# Fitting a nanobody to a helical face of a cobalt transporter

The target is a cobalt transporter from Lachnospiraceae, possibly just one domain of it. The site poses a mixed chemical problem. Leucines and an alanine offer greasy patches on its helices, but acidic and basic side chains stand close around them, with histidine-bearing loops at one edge. A binder has to cover the greasy parts while giving each nearby charge or polar group a suitable partner. The binder here is a nanobody, which meets the target mainly through three loops, CDR1, CDR2 and CDR3.

Every structure and every binding effect described below is a computer's prediction, not a laboratory measurement.

Target sequence: MHLVHDENGNLIVHGDHNHEDHHDHTHHHEPKDENLAVLTYMLQHNEHHATELVQMAEKLEKEGFSDTAAEIREGVENFHKANAHLKKALEALNK

Starting nanobody: QVQLVESGGGLVQAEGSLRLSCLVSGDVGSIYILGWYRQAPGKQREFVARISDSDTIGYADSVRGRFTISKDNSKKTLYLQMGSLQPEDTAVYYCRLISGKIYWGQGTQVTVSS

Backbone model:
């Protein structure tokens, strides 16, 4: 009944609700729960990447690669815009 | 490793009050949804209340106005304040976290006598 991602990013929904309970395969698991788990995963992952890219841009600017750093910062800005949309979707789905 | 441990259940008379706690341990991440579900004997587990990391709150219609969900980030604890309890609220109450995965606690029994 449960869809999960493993540590390699495969989607996993786990609640030890694994089984059996008869028939529980549909009962405490709602279709939106899987999508909520994926959205929380992707948002957390994207926030981590954005942070790493900011750090990279800072290092490149100090090393004299200002044009490269600027392009990376534009990429980070686009990540934030995308994440804002995904966060709205998450909150709307959670209603 | 994330773990959820509920506490605060017990026996209470109708119209009484009870406060449940759920201690969340482990690395949860910044984006999450915490909630309470309950399961009465012979019935399917049902949604009670939820709260997100942004403090967006939802309640099942059957508990709206009587139950209050809240969280204390510094204590990593989710709460459910239950008021105006009725025998129909008798169930095992489970804490649930969605944060990349779905995690459940072991449950705590609430019994409301008439």
């Amino acid at each position: 009944m449960h869809l999960v991602h493993d540590e390699n990013g495969n989607l996993i929904v786990h609640g030890d609700h694994n089984h059996e309970d008869h028939h529980d395969h549909t009962h405490h698991h709602e279709p939106k729960d899987e999508n909520l788990a994926v959205l929380t995963y992707m948002l957390q992952h994207n926030e981590h990447h954005a942070t790493e890219l900011v750090q990279m841009a800072e290092k490149l600017e100090k090393e004299g690669f200002s044009d490269t750093a600027a392009e990376i910062r534009e990429g980070v800005e686009n990540f934030h815009k995308a994440n804002a949309h995904l966060k709205k979707a998450l909150e709307a789905l959670n209603k | 490793q994330v773990q959820l441990v509920e506490s605060g259940g017990g026996l209470v008379q109708a119209e009484g009050s009870l406060r449940l706690s759920c201690l969340v341990s482990g690395d949860v991440g910044s984006i999450y949804i915490l909630g309470w579900y309950r399961q009465a004997p012979g019935k399917q587990r049902e949604f009670v209340a939820r709260i997100s990391d942004s403090d967006t709150i939802g309640y099942a219609d059957s508990v709206r106005g009587r139950f209050t969900i809240s969280k204390d980030n510094s204590k990593k604890t989710l709460y459910l304040q239950m008021g105006s309890l009725q025998p129909e609220d008798t169930a095992v109450y489970y804490c649930r976290l969605i944060s990349g995965k779905i995690y459940w606690g072991q449950g705590t029994q609430v019994t409301v006598s008439s």

In the starting model, CDR1 lies against target residues T40, L43, Q44 and E47. CDR2 faces K87, E91, N94 and K95, and CDR3 runs over D33, L36 and A37. Each design below is compared with the incumbent, the best design so far, and replaces it only if it is predicted to bind better.

1. The first design makes the change I31Y in CDR1. The nanobody's I31 packs against target T40, L43, Q44 and E47, and its backbone hydrogen-bonds to Q44. The I31Y variant's predicted affinity for the target increases, so Y31 is carried forward. Y31 keeps the backbone bond and packs on L43, Q44 and K87. A likely reason is that the larger aromatic ring can cover both the greasy leucine and the long lysine side chain.

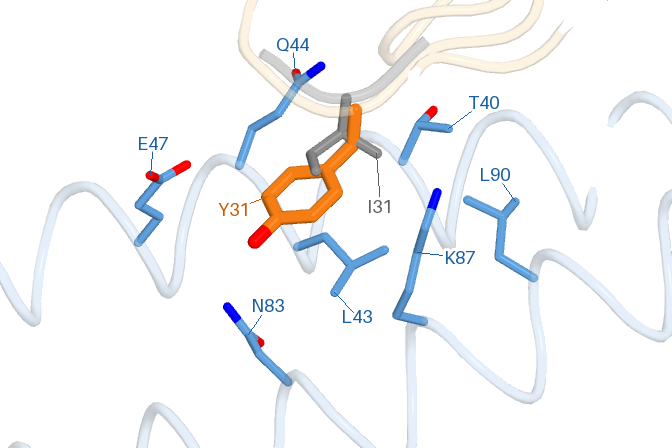
I31Y in close-up, with the old side chain gray, the new one orange and target residues, including L43, Q44 and K87, blue. Only one of the repeated predictions is pictured each time, with dashes for its possible hydrogen bonds; the text counts only contacts that most of the models share.

2. The next change is Y31L, at the same CDR1 position. Y31 touches target L43, Q44 and K87. For Y31L, the model expects binding to fall, and the incumbent stays. L31 still packs on L43 and Q44 but no longer reaches K87. Nearby, the nanobody's D53 loses its salt bridge with K87 and S52 its hydrogen bond to E91. Leucine is greasy enough for L43, but it probably lacks the size and polar character to suit the mixed surroundings.

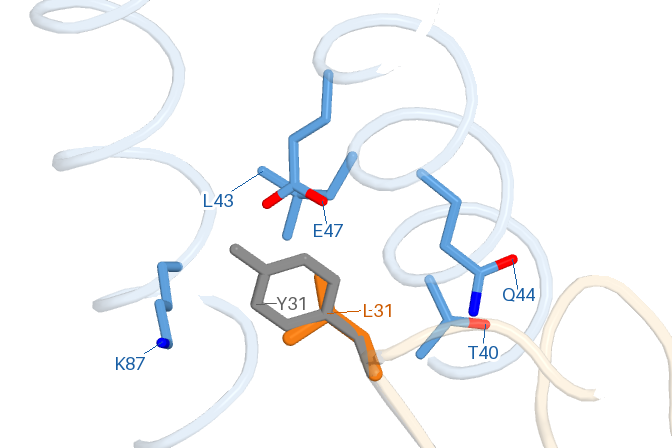
Y31L in close-up, with target residues L43, Q44, E47 and K87.

3. D53P alters CDR2. D53 forms a salt bridge with target K87 but also sits near E91, which carries the same negative charge. If the binder undergoes D53P, its complex with the target is predicted to form about as readily, and the incumbent stays. P53 makes no steady contact, while Y31 shifts toward L90 and hydrogen-bonds to E91. Perhaps losing the attraction to K87 is offset by losing the repulsion from E91.

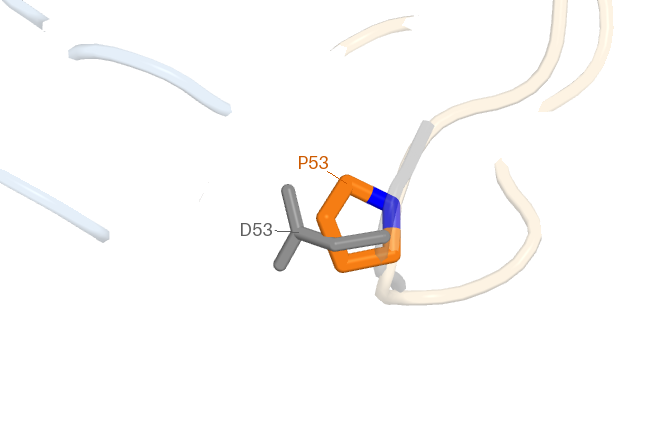
D53P in close-up, where no target residue lies close enough to be drawn.

4. I102F is a CDR3 change. I102 packs on target D33 alone. Scoring I102F suggests better predicted binding to the target, and F102 joins the incumbent. The new side chain packs on G9, H28, D33 and A37. Around it, the nanobody's I33 reaches L90, Y37 hydrogen-bonds to D33 and F47 packs on E30. The likely benefit is broader nonpolar cover, now extending to A37.

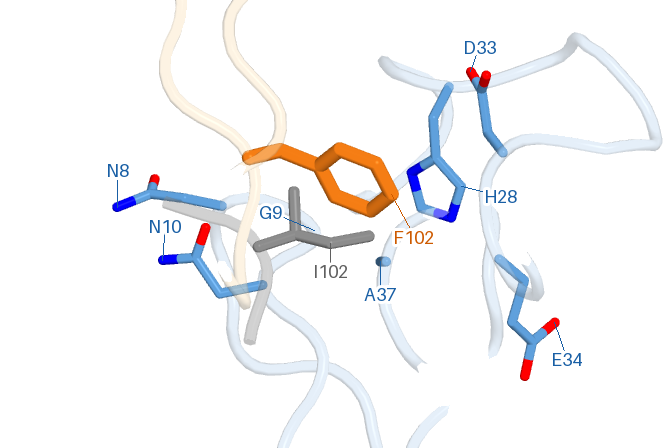
I102F in close-up, with target residues G9, H28, D33 and A37.

5. Let's talk about S99T, also in CDR3. S99 hydrogen-bonds to target Q44. By prediction, the change makes almost no difference to binding, and the incumbent stays. T99 keeps the same hydrogen bond. Serine and threonine both carry a hydroxyl, so the extra methyl group probably adds little here.

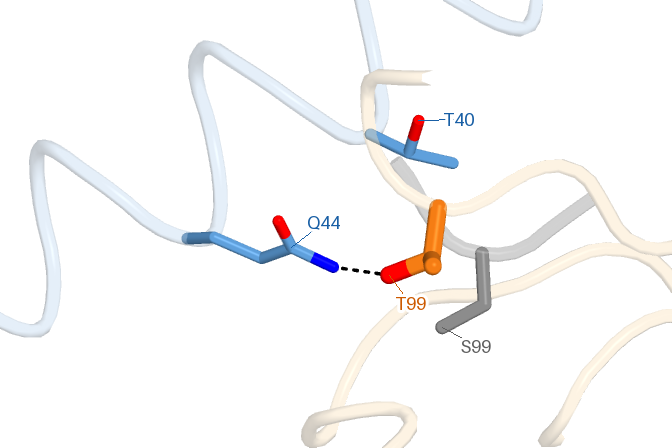
S99T in close-up, with target residues T40 and Q44.

6. T56Y puts a large ring in CDR2. T56 hydrogen-bonds to target E91, packs on E91, N94 and K95, and makes a backbone hydrogen bond to N94. The T56Y variant's predicted affinity for the target decreases sharply, so T56 stays. Y56 keeps the backbone bond and the packing on E91 and K95, but the hydrogen bond to E91 is gone. R50 also loses its bond to the backbone of K95. Tyrosine is probably too bulky for this spot, though the contacts only partly explain so large a drop.

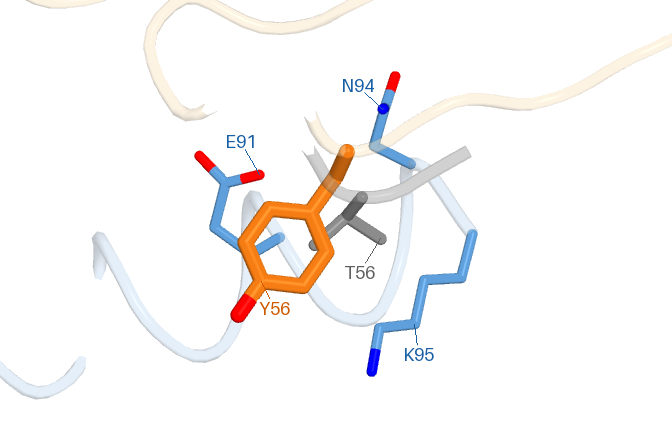
T56Y in close-up, with target residues E91, N94 and K95.

7. K101T shortens a CDR3 side chain and removes its charge. K101 packs on target N10, in a loop. For K101T, the model expects binding to hold, and the incumbent stays. T101 packs on I12 instead. One modest contact replaces another, and the lysine's charge has no recorded partner to lose.

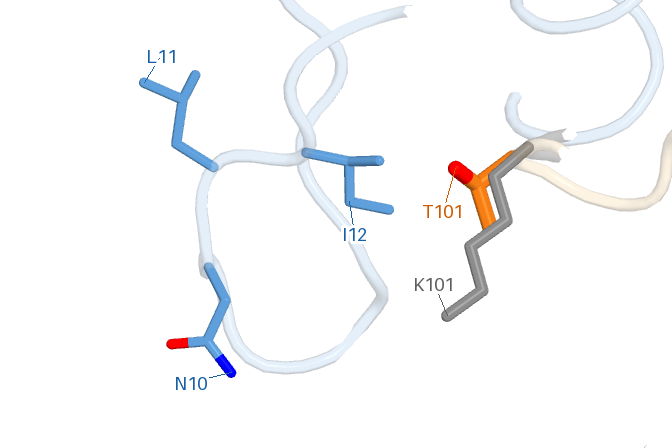
K101T in close-up, with target residues N10, L11 and I12.

8. F102L returns to the position changed in the fourth design. F102 packs on target G9, H28, D33 and A37. If the binder undergoes F102L, its complex with the target is predicted to form about as readily, so F102 is kept. L102 gives up G9 and H28 but holds D33 and A37. This suggests that nonpolar contact reaching A37 matters more here than an aromatic ring.

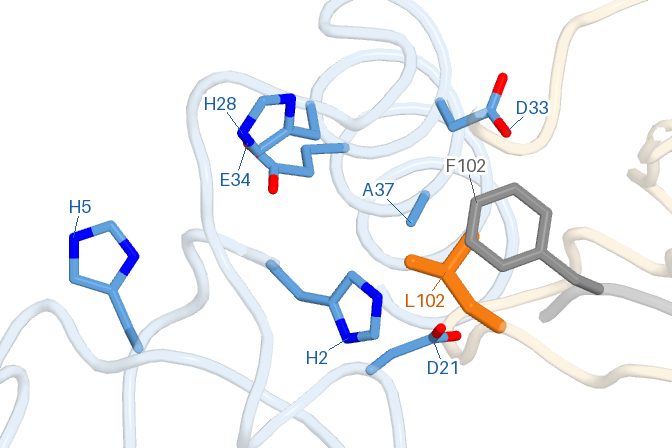
F102L in close-up, with target residues including H28, D33 and A37.

9. G100F replaces the smallest residue in CDR3 with one of the larger ones. G100 makes a backbone hydrogen bond to target T40. Scoring G100F suggests far poorer predicted binding to the target, and G100 stays. F100 packs on Q44, but the bond to T40 disappears. The neighboring I98 loses L36, and I33 loses N94. The likely problem is size, since a large ring needs room that glycine did not.

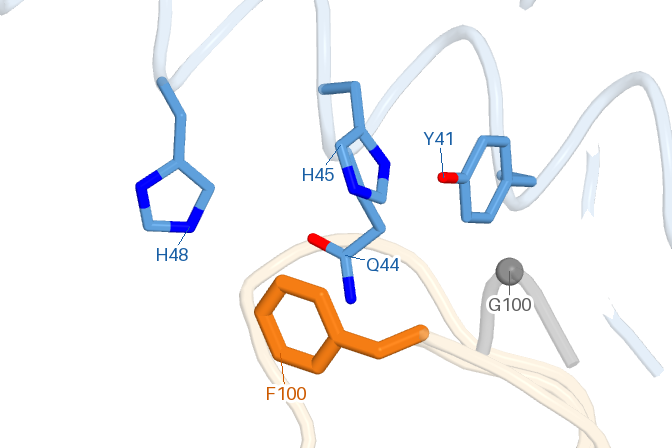
G100F in close-up, with target residues Y41, Q44, H45 and H48.

10. Let's talk about R96H, at the start of CDR3. R96 forms a salt bridge with target D33. On the model's reckoning, the change leaves binding about where it was, and the incumbent stays. H96 only grazes D33, while F102 gains contact with N10 and I33 loses L90. The lost salt bridge would suggest some cost, and the contacts don't clearly show what makes up for it.

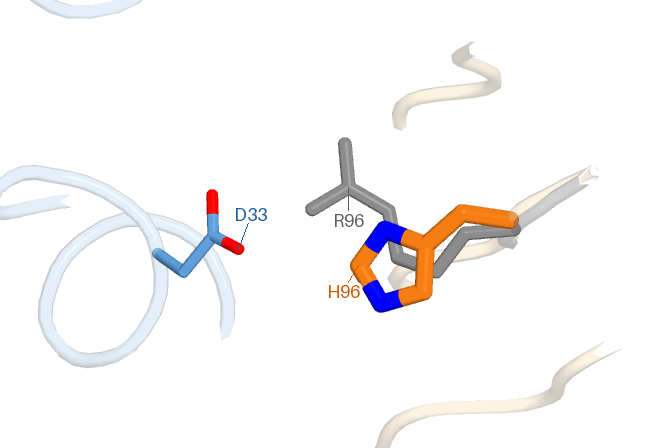
R96H in close-up, with target residue D33.

11. R50T removes a long, charged CDR2 side chain. R50 has a salt bridge with target E30, packs on N94, and hydrogen-bonds to the N94 side chain and to the backbones of N94 and K95, despite lying near the like-charged K32. The R50T variant's predicted affinity for the target decreases greatly, so R50 stays. The model can't settle on how this variant sits, so its new contacts can't be read. Threonine is short and uncharged, and probably can't replace so many polar links.

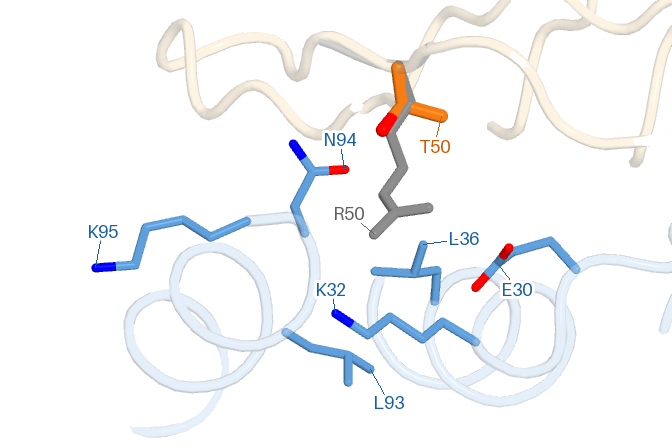
R50T in close-up, with target residues including E30, K32, N94 and K95.

12. This design makes three changes together: Y31P and Y32I in CDR1, and T56N in CDR2. Y31 packs on target L43, Q44, E47 and K87 and has a backbone bond to Q44, Y32 lightly brushes T40, and T56 bonds to E91 and N94. For Y31P, Y32I and T56N together, the model expects binding to fall steeply, and none is kept. N56 retains both hydrogen bonds and I32 still only brushes the target, but P31 loses Q44, E47 and K87 from its packing. D53 also loses its salt bridge with K87. Losing the ring at 31 may contribute, but the trio can't be separated.

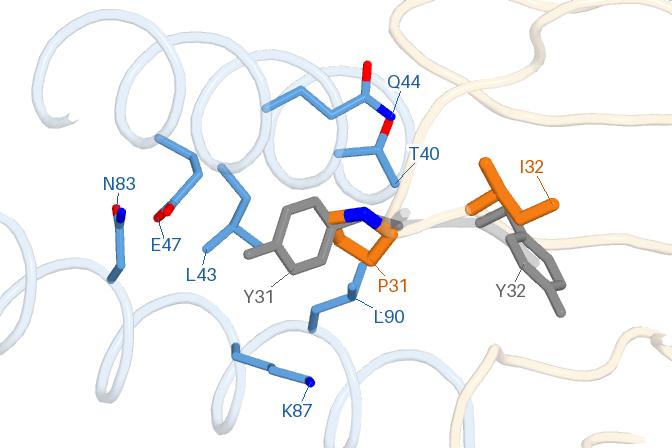
Y31P and Y32I in close-up, with target residues including L43, Q44, E47 and K87.

13. Another triple combines S52K in CDR2 with K101N and F102D in CDR3. S52 hydrogen-bonds to target E91, K101 packs on N10, and F102 packs on G9, H28, D33 and A37. If the binder undergoes S52K, K101N and F102D, its complex with the target is predicted to form far less readily, and the incumbent stays. No dependable placement emerges, so there are no new contacts to compare. D102 would bring a negative charge toward D33, a plausible source of trouble, but the design can't show which change is responsible.

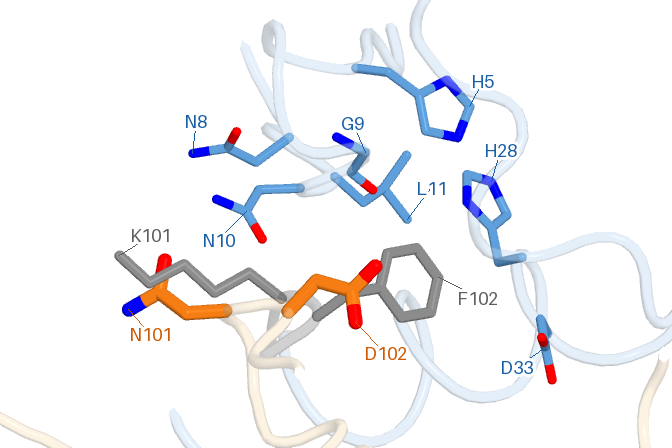
F102D and K101N in close-up, with target residues including N10, H28 and D33.

14. I33T swaps a greasy CDR1 side chain for a smaller polar one. I33 packs on target L90 and N94. Scoring I33T suggests nearly unchanged predicted binding to the target, and the incumbent stays. The nanobody shifts in its modelled position. T33 packs on L36 and N94 and hydrogen-bonds to N94, while R50 loses its own bond to the N94 side chain. The new polar contact may compensate for the lost greasy one.

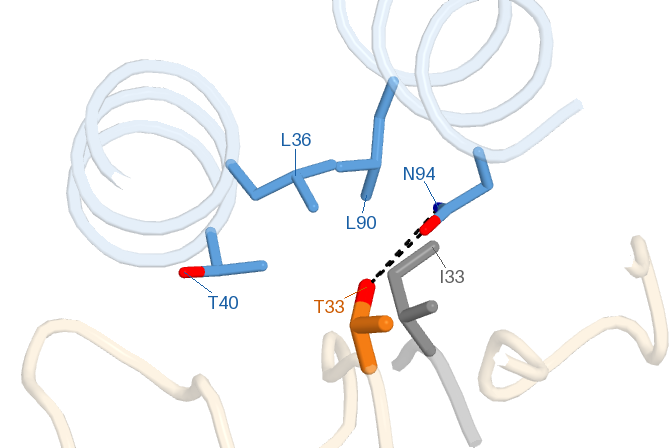
I33T in close-up, with target residues L36, T40, L90 and N94.

15. Let's talk about S52A, in CDR2. S52 hydrogen-bonds to target E91. The prediction is that this change hurts binding, so S52 stays. A52 merely skims N94, and the neighboring S54 moves its hydrogen bond from K87 to E91. Alanine has no hydroxyl, so the simplest explanation is the lost polar partner for E91, which S54 covers only by leaving K87.

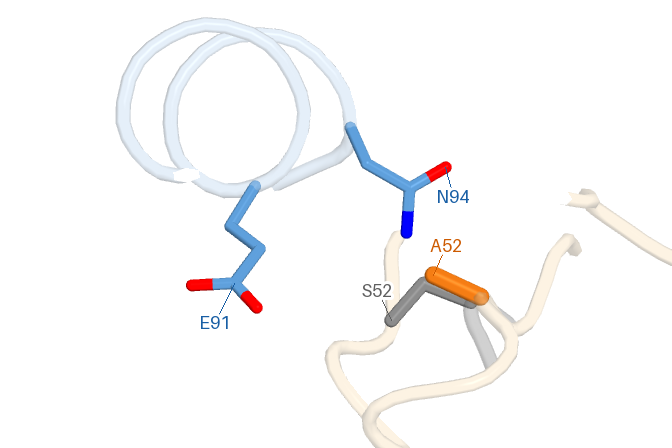
S52A in close-up, with target residues E91 and N94.

16. G100D tests a smaller, charged side chain at the CDR3 glycine, whose backbone bonds to target T40. The G100D variant's predicted affinity for the target decreases, and G100 stays. The backbone of D100 bonds to Q44 instead. I33 loses N94, I98 loses D33, and R50 loses the backbone of K95. As with phenylalanine here, adding a side chain probably disturbs a close fit.

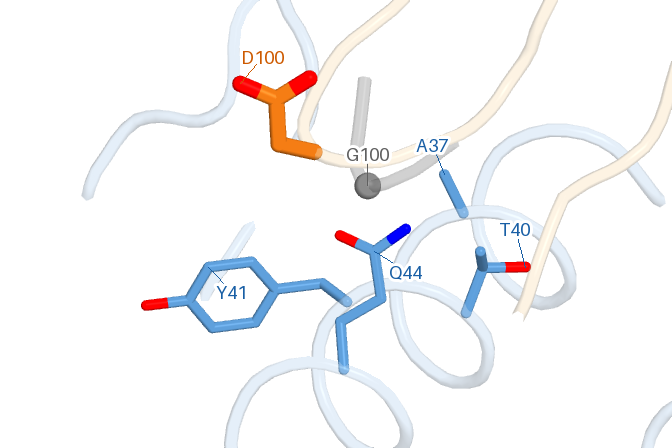
G100D in close-up, with target residues A37, T40, Y41 and Q44.

17. Three loops change at once in Y31N, T56P and R96F. Y31 packs on target L43, Q44, E47 and K87, T56 hydrogen-bonds to E91, and R96 pairs with D33. For Y31N, T56P and R96F together, the model expects binding to fall heavily, and none is kept. Again the modelled placement is too uncertain to read. The changes remove a ring, a hydroxyl and a positive charge, but how the loss divides among them is unknown.

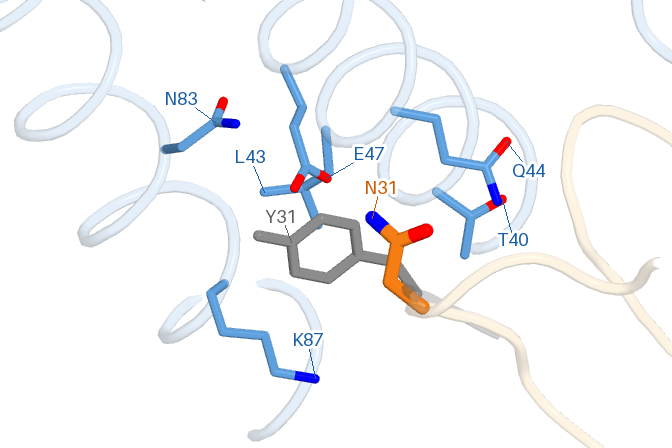
Y31N in close-up, with target residues including L43, Q44, E47 and K87.

18. S30N in CDR1 is combined with R96K and S99N in CDR3. S30 lies at the fringe of target E47, R96 forms a salt bridge with D33, and S99 hydrogen-bonds to Q44. If the binder undergoes S30N, R96K and S99N, its complex with the target is predicted to form more readily, and all three are carried forward. N30 hydrogen-bonds to E47 and K96 preserves the salt bridge, while N99 lightly meets T40. The new polar link to E47 may help, but the three effects can't be told apart.

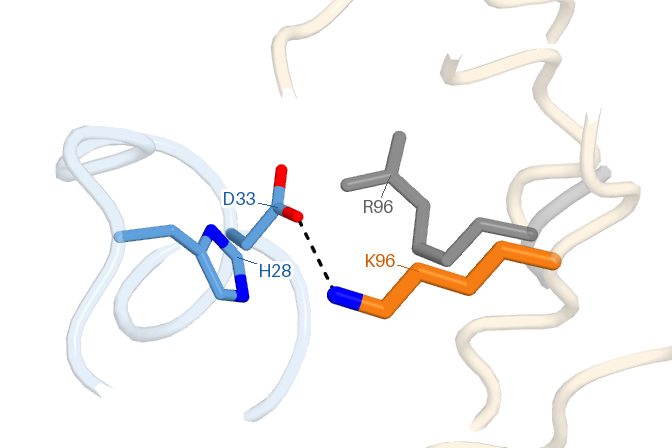
R96K in close-up, with target residues H28 and D33.

19. Y103N changes the end of CDR3. Y103 has no steady contact with the target. Scoring Y103N suggests essentially unchanged predicted binding to the target, and the incumbent stays. N103 makes no steady contact either, which fits the flat result.

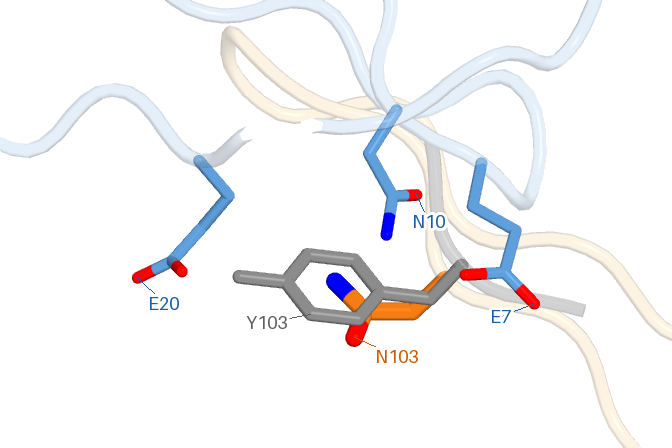
Y103N in close-up, with target residues E7, N10 and E20.

The best design overall is therefore the incumbent from the eighteenth design, carrying S30N, I31Y, R96K, S99N and I102F. It is predicted to bind far better than the starting nanobody.

Final nanobody: QVQLVESGGGLVQAEGSLRLSCLVSGDVGNYYILGWYRQAPGKQREFVARISDSDTIGYADSVRGRFTISKDNSKKTLYLQMGSLQPEDTAVYYCKLINGKFYWGQGTQVTVSS

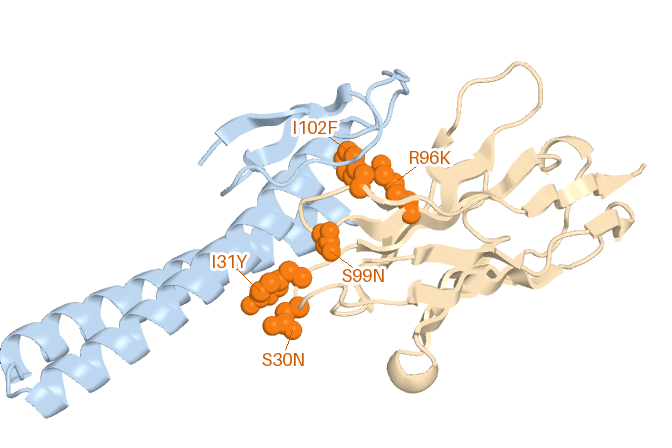
The whole final complex, with the target pale blue, the binder pale orange and the changed side chains as orange spheres.

What does this target want from a binder? The predictions favor a tyrosine at nanobody position 31, where it lies among target L43, Q44 and K87. Isoleucine and leucine are both predicted to be weaker there. Proline and asparagine appear only in poor combinations, so their own effects remain unknown.

In CDR2, the predictions favor keeping R50 for its polar links to N94 and K95, and a small hydroxyl-bearing residue at 52 to partner E91. T56 also suits E91 and N94, and a bulky tyrosine there is best avoided. D53 pairs with K87, yet proline is predicted to do about as well.

In CDR3, glycine is favored at 100, since both phenylalanine and aspartate are predicted to weaken binding. Position 102 wants a nonpolar side chain that reaches A37, and either phenylalanine or leucine serves. Aspartate there looks risky beside D33, though it was tried only in company. A positive charge at 96 can pair with D33, but histidine is predicted to do about as well as arginine, so that charge seems helpful at most.

Other positions are more forgiving. Isoleucine and threonine are predicted to be nearly equal at 33, as are serine and threonine at 99, lysine and threonine at 101, and tyrosine and asparagine at 103. Asparagine at 30 offers E47 a polar partner, but its separate value is still untested.